# A helical minibinder on a Flavobacteriaceae helix-turn-helix protein

The surface covered by the binder was a strip of hydrophobic side chains, bordered by charged ones, on a helix-turn-helix domain protein from Flavobacteriaceae. The target's C-terminal helix supplied much of it, with the rest coming from the two chain ends and the middle of the sequence.

Target sequence: MKSEIQLSVINIIRELRNDNDLSQAGFADIIGVSYGMIGNIESTKFSHKYTIEQLQKATQFFSFPFERLFMSELEASKNKREVIDLLIERIKIYDR

Starting binder, 81 residues: SEDELWRELAERVAAALSELESGSEGARELLSALVAYLAAAAGNPERAERVQRLEFDFDEFARMSREEREDLIARIREELQ

Helix 2 of the binder lay across the target's Ile5, Ile52, Phe66, Phe70, Ile84, Leu87, Ile91 and Tyr94. Helix 1 ran alongside, meeting the target's Arg81, Asp85, Ile88 and Lys92, and the loop between the two helices sat by the target's Asp95.

All structures and effects on binding here are a model's predictions, presumably reasonable guesses, and none was measured. Each step changed the current lead, meaning the best design so far, and was compared with it.

## The connecting loop and the start of helix 2

Step 1 checked S24Y in silico, and it looked like a large downgrade. The binder's Ser24, in the loop, had hydrogen-bonded to the backbone of the target's Tyr94. With tyrosine there, the complex could not be modelled reliably. A serine hydroxyl sits close to its own main chain, whereas tyrosine holds one at the far end of a ring, so the change probably sacrificed the bond and crowded the loop. The starting design remained the lead.

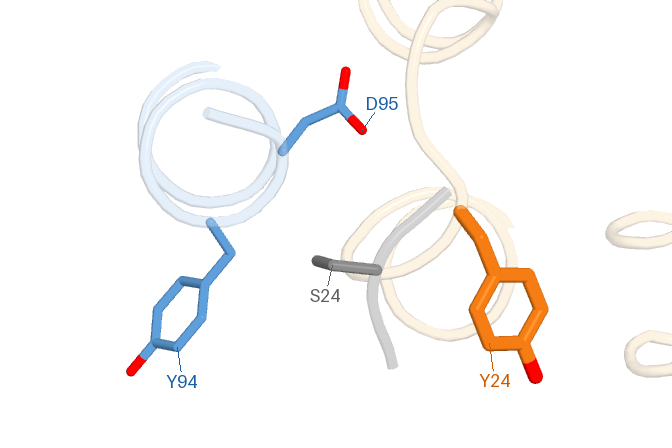
S24Y, laid onto the earlier pose beside the target's Tyr94 and Asp95, with the old side chain gray, the new one orange and target residues blue. These views use one predicted model apiece and draw its polar contacts as dashes; the description keeps to bonds found in a majority of the models.

In step 2, with L20P, E21D, E25D and L30A together, predicted affinity fell sharply. In the binder's loop, Leu20 had rested against the target's Asp95, and the backbone of Glu21 had hydrogen-bonded to it. On helix 2, Glu25 had bonded to the target's Gln6 and Lys49, while Leu30 had nestled among the target's Ile5, Phe70, Arg90, Ile91 and Tyr94. No dependable pose emerged. Proline restricts the backbone and the other changes shorten side chains, but this step could not apportion the blame, and none was kept.

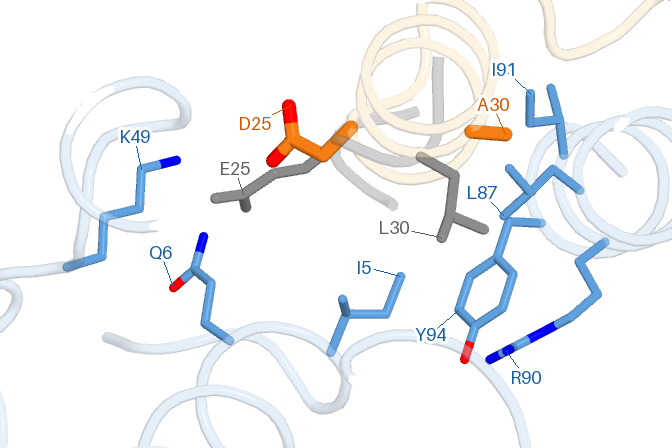
L30A and E25D, laid onto the earlier pose, with the target's Ile5, Gln6, Lys49, Ile91 and Tyr94.

In step 3, A27K rendered the modelled binder stickier toward the target. Near the start of helix 2, the binder's Ala27 had touched the target's Tyr94 and Asp95; lysine lay against Ile91 and Tyr94 instead. The loop's contacts changed too: Ser24 gained a hydrogen bond to the target's Asp95, while Leu20, Glu21 and Ser22 each lost an interaction with it. The lysine formed no salt bridge, so I suspect its long hydrocarbon stem helped by covering hydrophobic surface. This variant became the current lead.

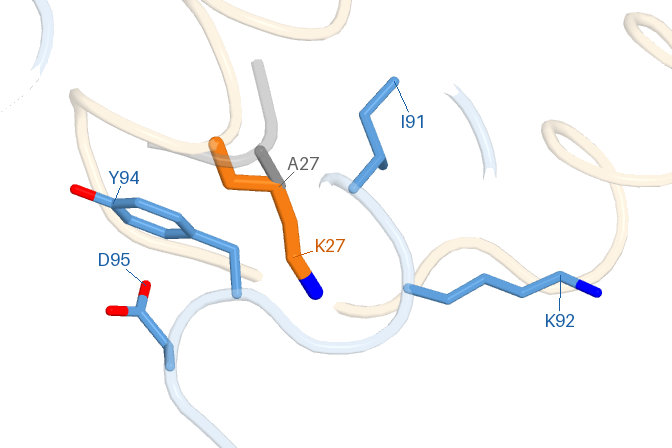
A27K with the target's Ile91, Lys92, Tyr94 and Asp95.

## Along the face of helix 2

Step 4 tried L30M, which the calculation marked as a major downgrade. The binder's Leu30 had been enclosed by the target's Ile5, Arg90, Ile91 and Tyr94, and with methionine the model found no convincing placement. Methionine is similar in volume and also hydrophobic, but it is unbranched and more flexible, which suggested that shape mattered in this pocket. Leucine stayed.

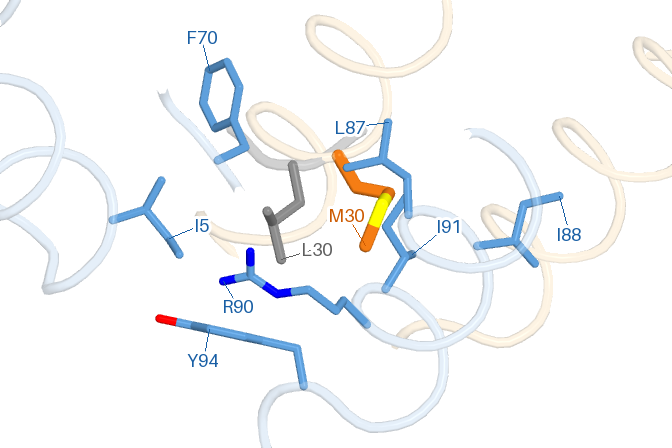
L30M, laid onto the earlier pose, among the target's Ile5, Phe70, Arg90, Ile91 and Tyr94.

With A36Y in step 5, affinity was expected to drop steeply. The binder's Ala36, further along helix 2, had touched the target's Phe66, and tyrosine extended that contact to Ile52 and Gln56. Elsewhere the binder's Leu20 reached the target's Ile91, but Glu25 lost its salt bridge to the target's Lys49, and the binder's Arg28 came near that same positive charge. The ring may have nudged the helix into a poorer electrostatic arrangement despite touching more surface. It was not retained.

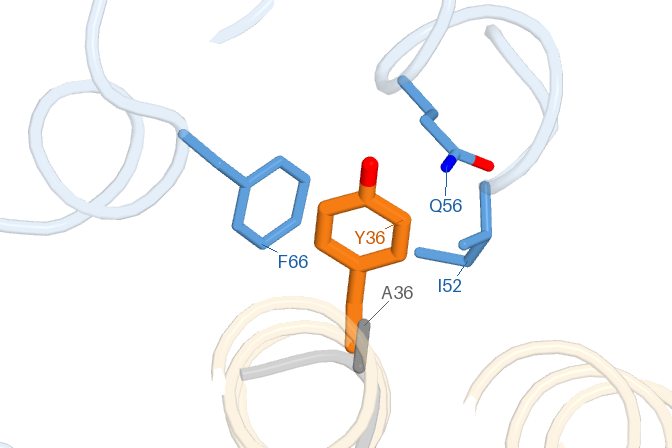
A36Y with the target's Ile52, Gln56 and Phe66.

Step 6, L34N, made the binder far less sticky in the prediction. In the middle of helix 2, the binder's Leu34 had fitted against the target's Ile84, Leu87, Ile88 and Ile91. The asparagine variant had no trustworthy docking. These target side chains offer an amide no hydrogen-bonding partner, so burying one there would probably cost its water with nothing in return. The lead was unchanged.

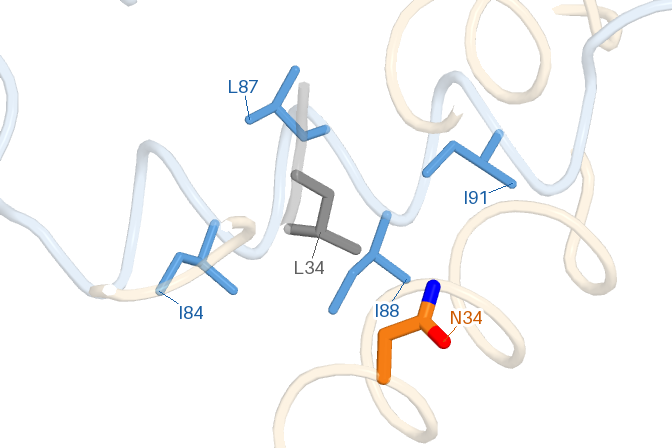
L34N, laid onto the earlier pose, facing the target's Ile84, Leu87, Ile88 and Ile91.

Y37H, examined in silico at step 7, looked like a severe downgrade. One helical turn further on, the binder's Tyr37 had spanned the target's Glu67, Val83 and Ile84. With histidine, the binding mode became uncertain. Its smaller, more polar ring presumably could not cover the valine and isoleucine as well, and tyrosine was kept.

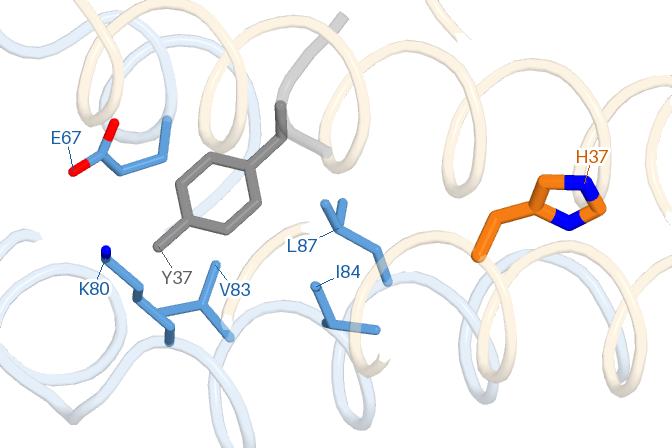
Y37H, laid onto the earlier pose, near the target's Glu67, Lys80, Val83 and Ile84.

## Both helices and the loop between them

Step 8 combined E8H, L9A, G26A and L38S, and computed affinity decreased greatly. On the binder's helix 1, Glu8 had formed a salt bridge with the target's Arg81, and Leu9 had leaned on Lys80, Arg81 and Ile84. On helix 2, Gly26 had only grazed the target's Ser3, Ile5 and Tyr94, and Leu38 had brushed Ile84. The variant could not be placed with confidence. Losing the charge pair, stripping hydrophobic cover or adding a methyl in a tight spot could each have contributed. The whole set was dropped.

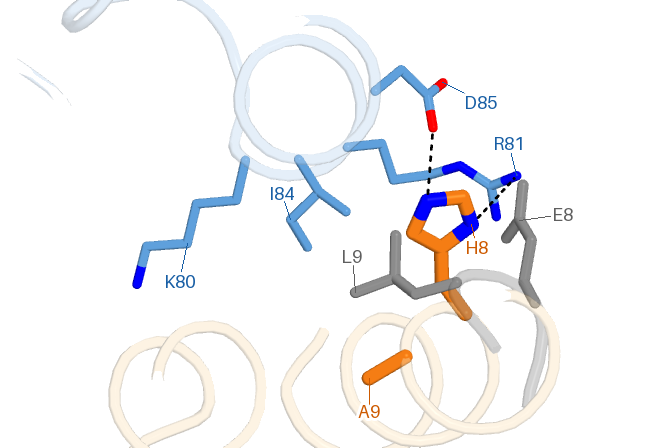
E8H and L9A with the target's Lys80, Arg81, Ile84 and Asp85.

In step 9, L31N left the binder much less sticky by the model's estimate. The binder's Leu31, on helix 2, had contacted only the target's Ile91, yet asparagine gave no credible complex. A polar amide is a poor partner for isoleucine, and the leucine may also have supported the binder's own fold. It stayed in place.

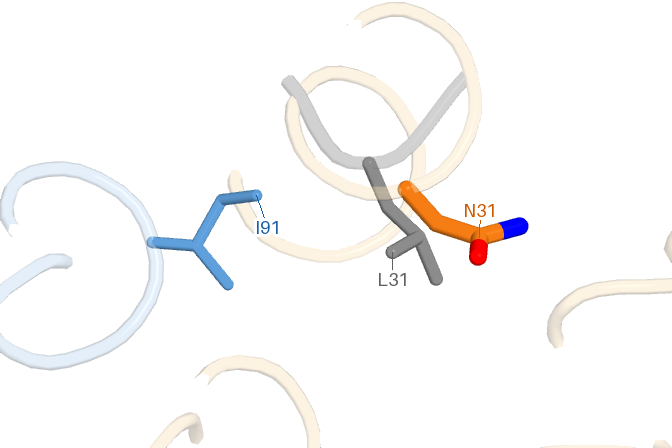
L31N, laid onto the earlier pose, beside the target's Ile91.

Step 10 put E29K through the calculation, and it came out as a large downgrade. The binder's Glu29, early in helix 2, had hydrogen-bonded to the target's Ser3, lain against Ile5 and Gln6, and paired with Lys49. No reliable pose survived the charge reversal, plausibly because attraction to the target's lysine became repulsion. Glutamate was retained.

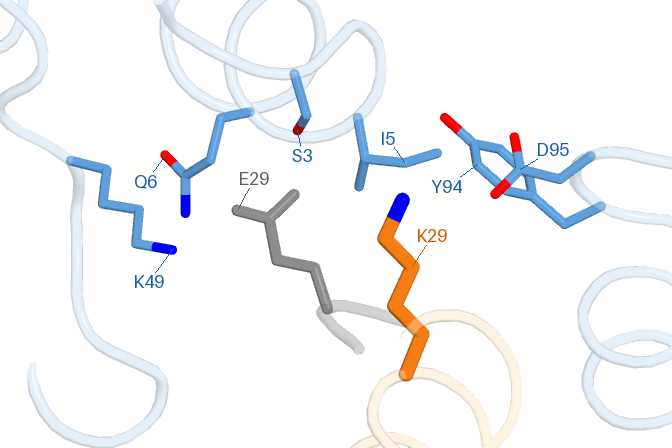
E29K, laid onto the earlier pose, with the target's Ser3, Ile5, Gln6 and Lys49.

With L30F in step 11, expected affinity fell a long way. Phenylalanine replaced the binder's leucine in the pocket lined by the target's Ile5, Arg90, Ile91 and Tyr94, and the model could not settle on a complex. The flat, larger ring probably did not fit. As with methionine, being hydrophobic was apparently insufficient, and the lead stood.

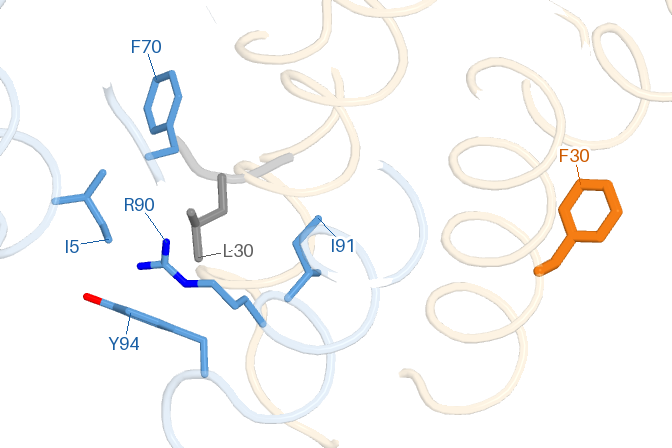
L30F, laid onto the earlier pose, among the target's Ile5, Phe70, Arg90, Ile91 and Tyr94.

Step 12, E21D alone, rendered the binder about as sticky as before in the model. In the current lead this loop residue had no persistent contact with the target, and aspartate made none either. The binder's Leu20 picked up the target's Ile91, while its Arg12 lost close packing against the target's Asp85. Shortening an unengaged side chain while keeping its charge seemed to matter little, and the change was not adopted.

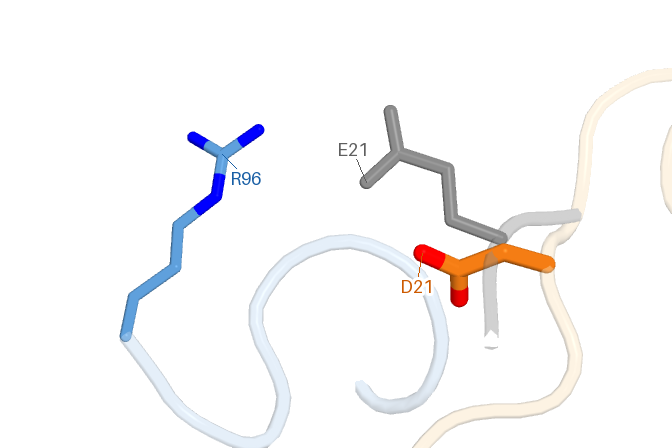
E21D with the target's Arg96.

Step 13 checked L30A by itself in silico, and it looked like a heavy downgrade. Alanine removed most of the helix 2 side chain that had met the target's Ile5, Arg90, Ile91 and Tyr94, and no well-defined pose remained. It presumably left the pocket unfilled. Although the lead had changed since step 2, this change alone might have accounted for that earlier result. Leu30 was kept.

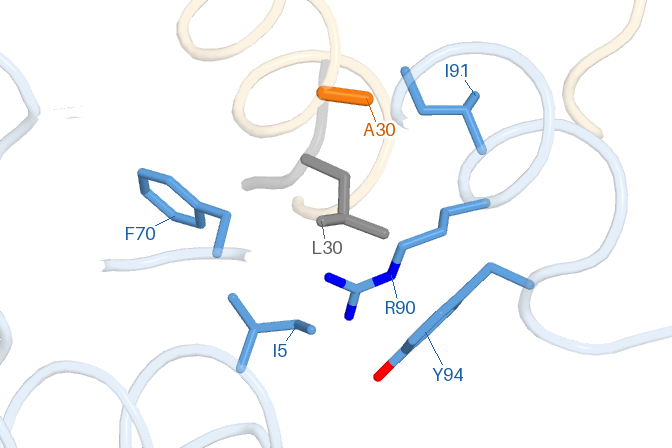
L30A, laid onto the earlier pose, among the target's Ile5, Phe70, Arg90, Ile91 and Tyr94.

## The target's C-terminal helix and its surroundings

Step 14 brought in A16M, L38M, A41Q and Q81R, and predicted affinity increased. On helix 1, the binder's Ala16 had touched the target's Ile88, whereas methionine also reached Ile91 and Lys92. On helix 2, Met38 sat more fully against the target's Ile84 than leucine had, and Gln41 kept alanine's contact with the target's Lys80. The binder's last residue, position 81, made no lasting contact in either form.

There were losses too: the binder's Leu9 came away from the target's Lys80 and Arg81, and its Arg12 lost packing against the target's Asp85. Better hydrophobic coverage by the methionines was a reasonable explanation for the net gain, but no change was tested alone. All four went into the new lead.

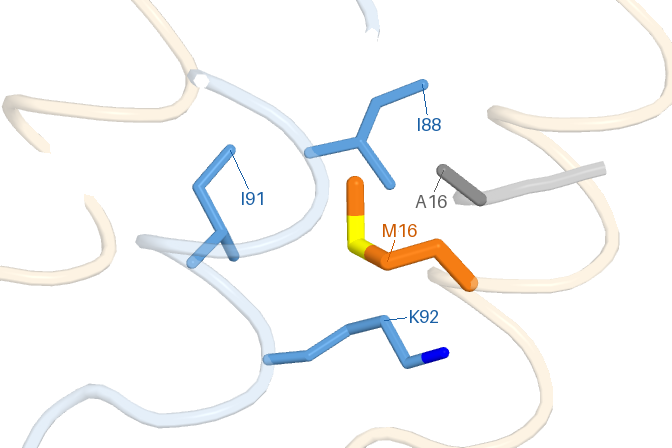
A16M with the target's Ile88, Ile91 and Lys92.

In step 15, L17A, K27A, E29R and L30A together made the modelled binder far less sticky. Position 17, on the binder's helix 1, had no steady partner on the target before or after, but the pose shifted. On helix 2, Ala27 gave up lysine's contact with the target's Tyr94 and only skimmed Lys92. Arg29 left glutamate's partners, the target's Ser3, Ile5, Gln6 and Lys49, for a salt bridge with Asp95. Ala30 lay against the target's Ile88, Ile91 and Lys92, outside the original pocket.

Helix 1 slid as well, with the binder's Glu2 losing the target's Lys80 and its Leu9 losing Ile84. The new contacts apparently could not make up for the old ones. Alanine at 30 and a positive charge at 29 had each fared badly alone, so both were suspects. Nothing was carried forward.

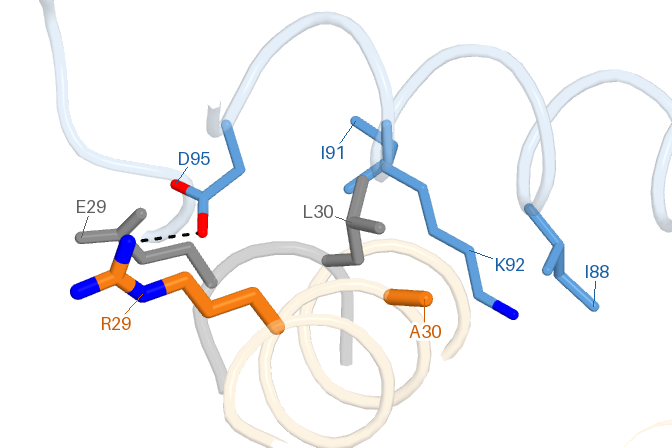
L30A and E29R, with the old binder laid onto the new pose, near the target's Ile88, Ile91, Lys92 and Asp95.

Step 16 tested E2D, L9F, K27R and Y37A computationally, and the set looked like a large downgrade. On the binder's helix 1, Glu2 had paired with the target's Lys80 and Leu9 had touched Ile84. On helix 2, Lys27 had rested on the target's Tyr94, and Tyr37 had covered Glu67, Lys80, Val83 and Ile84. The variant yielded no dependable complex. Given the histidine result, removing the tyrosine ring was a likely contributor, though the other changes could not be cleared. The lead remained as it was.

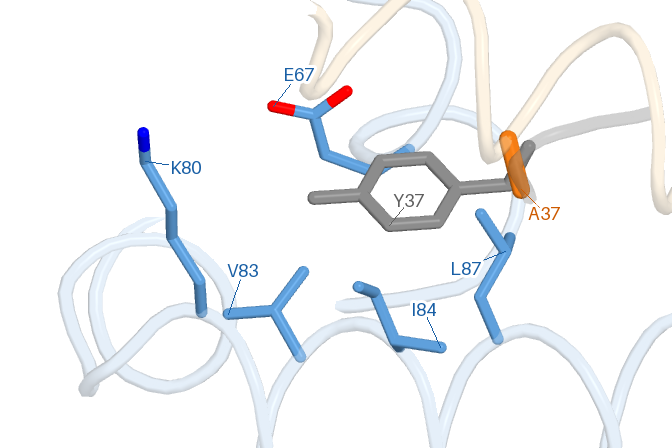
Y37A with the target's Glu67, Lys80, Val83, Ile84 and Leu87.

With V13I in step 17, affinity was predicted to rise. The binder's Val13, on helix 1, had only just reached the target's Ile88, and isoleucine settled against it. The extra carbon probably closed a small gap while preserving valine's branching and hydrophobic character. This became the current lead.

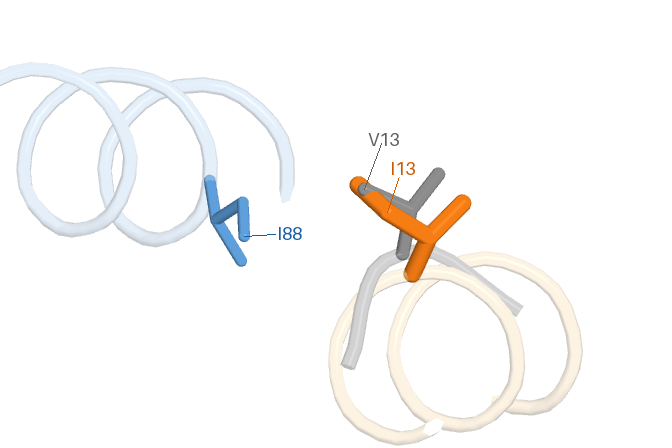
V13I beside the target's Ile88.

## The rim by the target's Lys49

In step 18, E25K rendered the binder much less sticky in the prediction. At the start of helix 2, the binder's Glu25 had touched the target's Ser3 and formed a salt bridge with Lys49; lysine put a like charge beside Lys49 instead. The pose shifted, bringing the binder's Glu29 to the target's Ile52 and its Leu30 to Ile88, while Met16 lost the target's Ile88, Ile91 and Lys92. Repulsion at the rim seemed to have disturbed packing well beyond it, and the change was discarded.

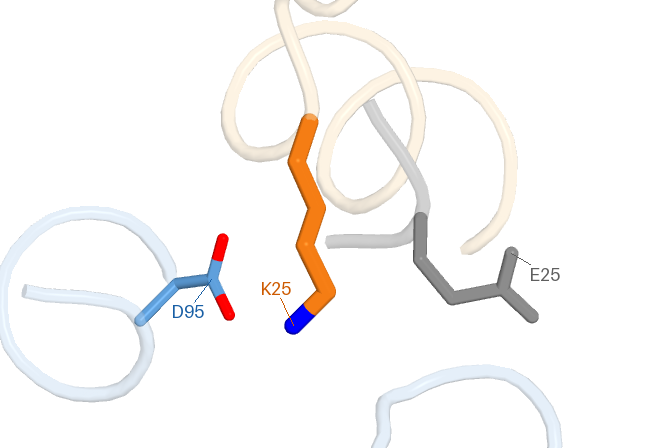
E25K, with the old binder laid onto the new pose and the target's Asp95 drawn.

## What this surface wants from a binder

The best design was the lead from step 17, carrying V13I, A16M, A27K, L38M, A41Q and Q81R. It was predicted to bind far better than the starting design, and its interface was modelled with confidence.

Final binder: SEDELWRELAERIAAMLSELESGSEGKRELLSALVAYMAAQAGNPERAERVQRLEFDFDEFARMSREEREDLIARIREELR

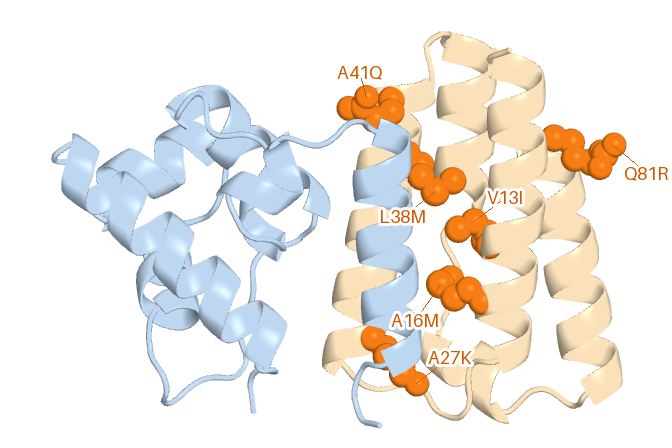
The whole final complex, with the target pale blue, the binder pale orange and side chains that differ from the start as orange spheres.

The predictions favored a closely fitted hydrophobic face on the binder's helix 2. They called for leucine at 30 in the target's Ile5, Arg90, Ile91 and Tyr94 pocket, leucines at 31 and 34 against the target's C-terminal helix, and tyrosine at 37 over its Val83 and Ile84. Around that core they favored added reach, with Ile13 on the target's Ile88 and Lys27 on its Tyr94. The binder's Met16 and Met38 fitted the same pattern, though they were supported only as part of a group.

At the rim, the models preferred glutamates at binder positions 25 and 29, toward the target's Lys49 and N-terminus, and a small hydrogen-bonding serine at 24. The binder's Glu2, Glu8, Arg12 and Glu19 paired with the target's Lys80, Arg81, Asp85 and Lys92, respectively, although none was tested alone.

The predictions argued against reshaping the binder's Leu30, putting polar side chains at 31 or 34, shrinking Tyr37, placing bulky rings at 24 or 36, and bringing positive charge to 25 or 29.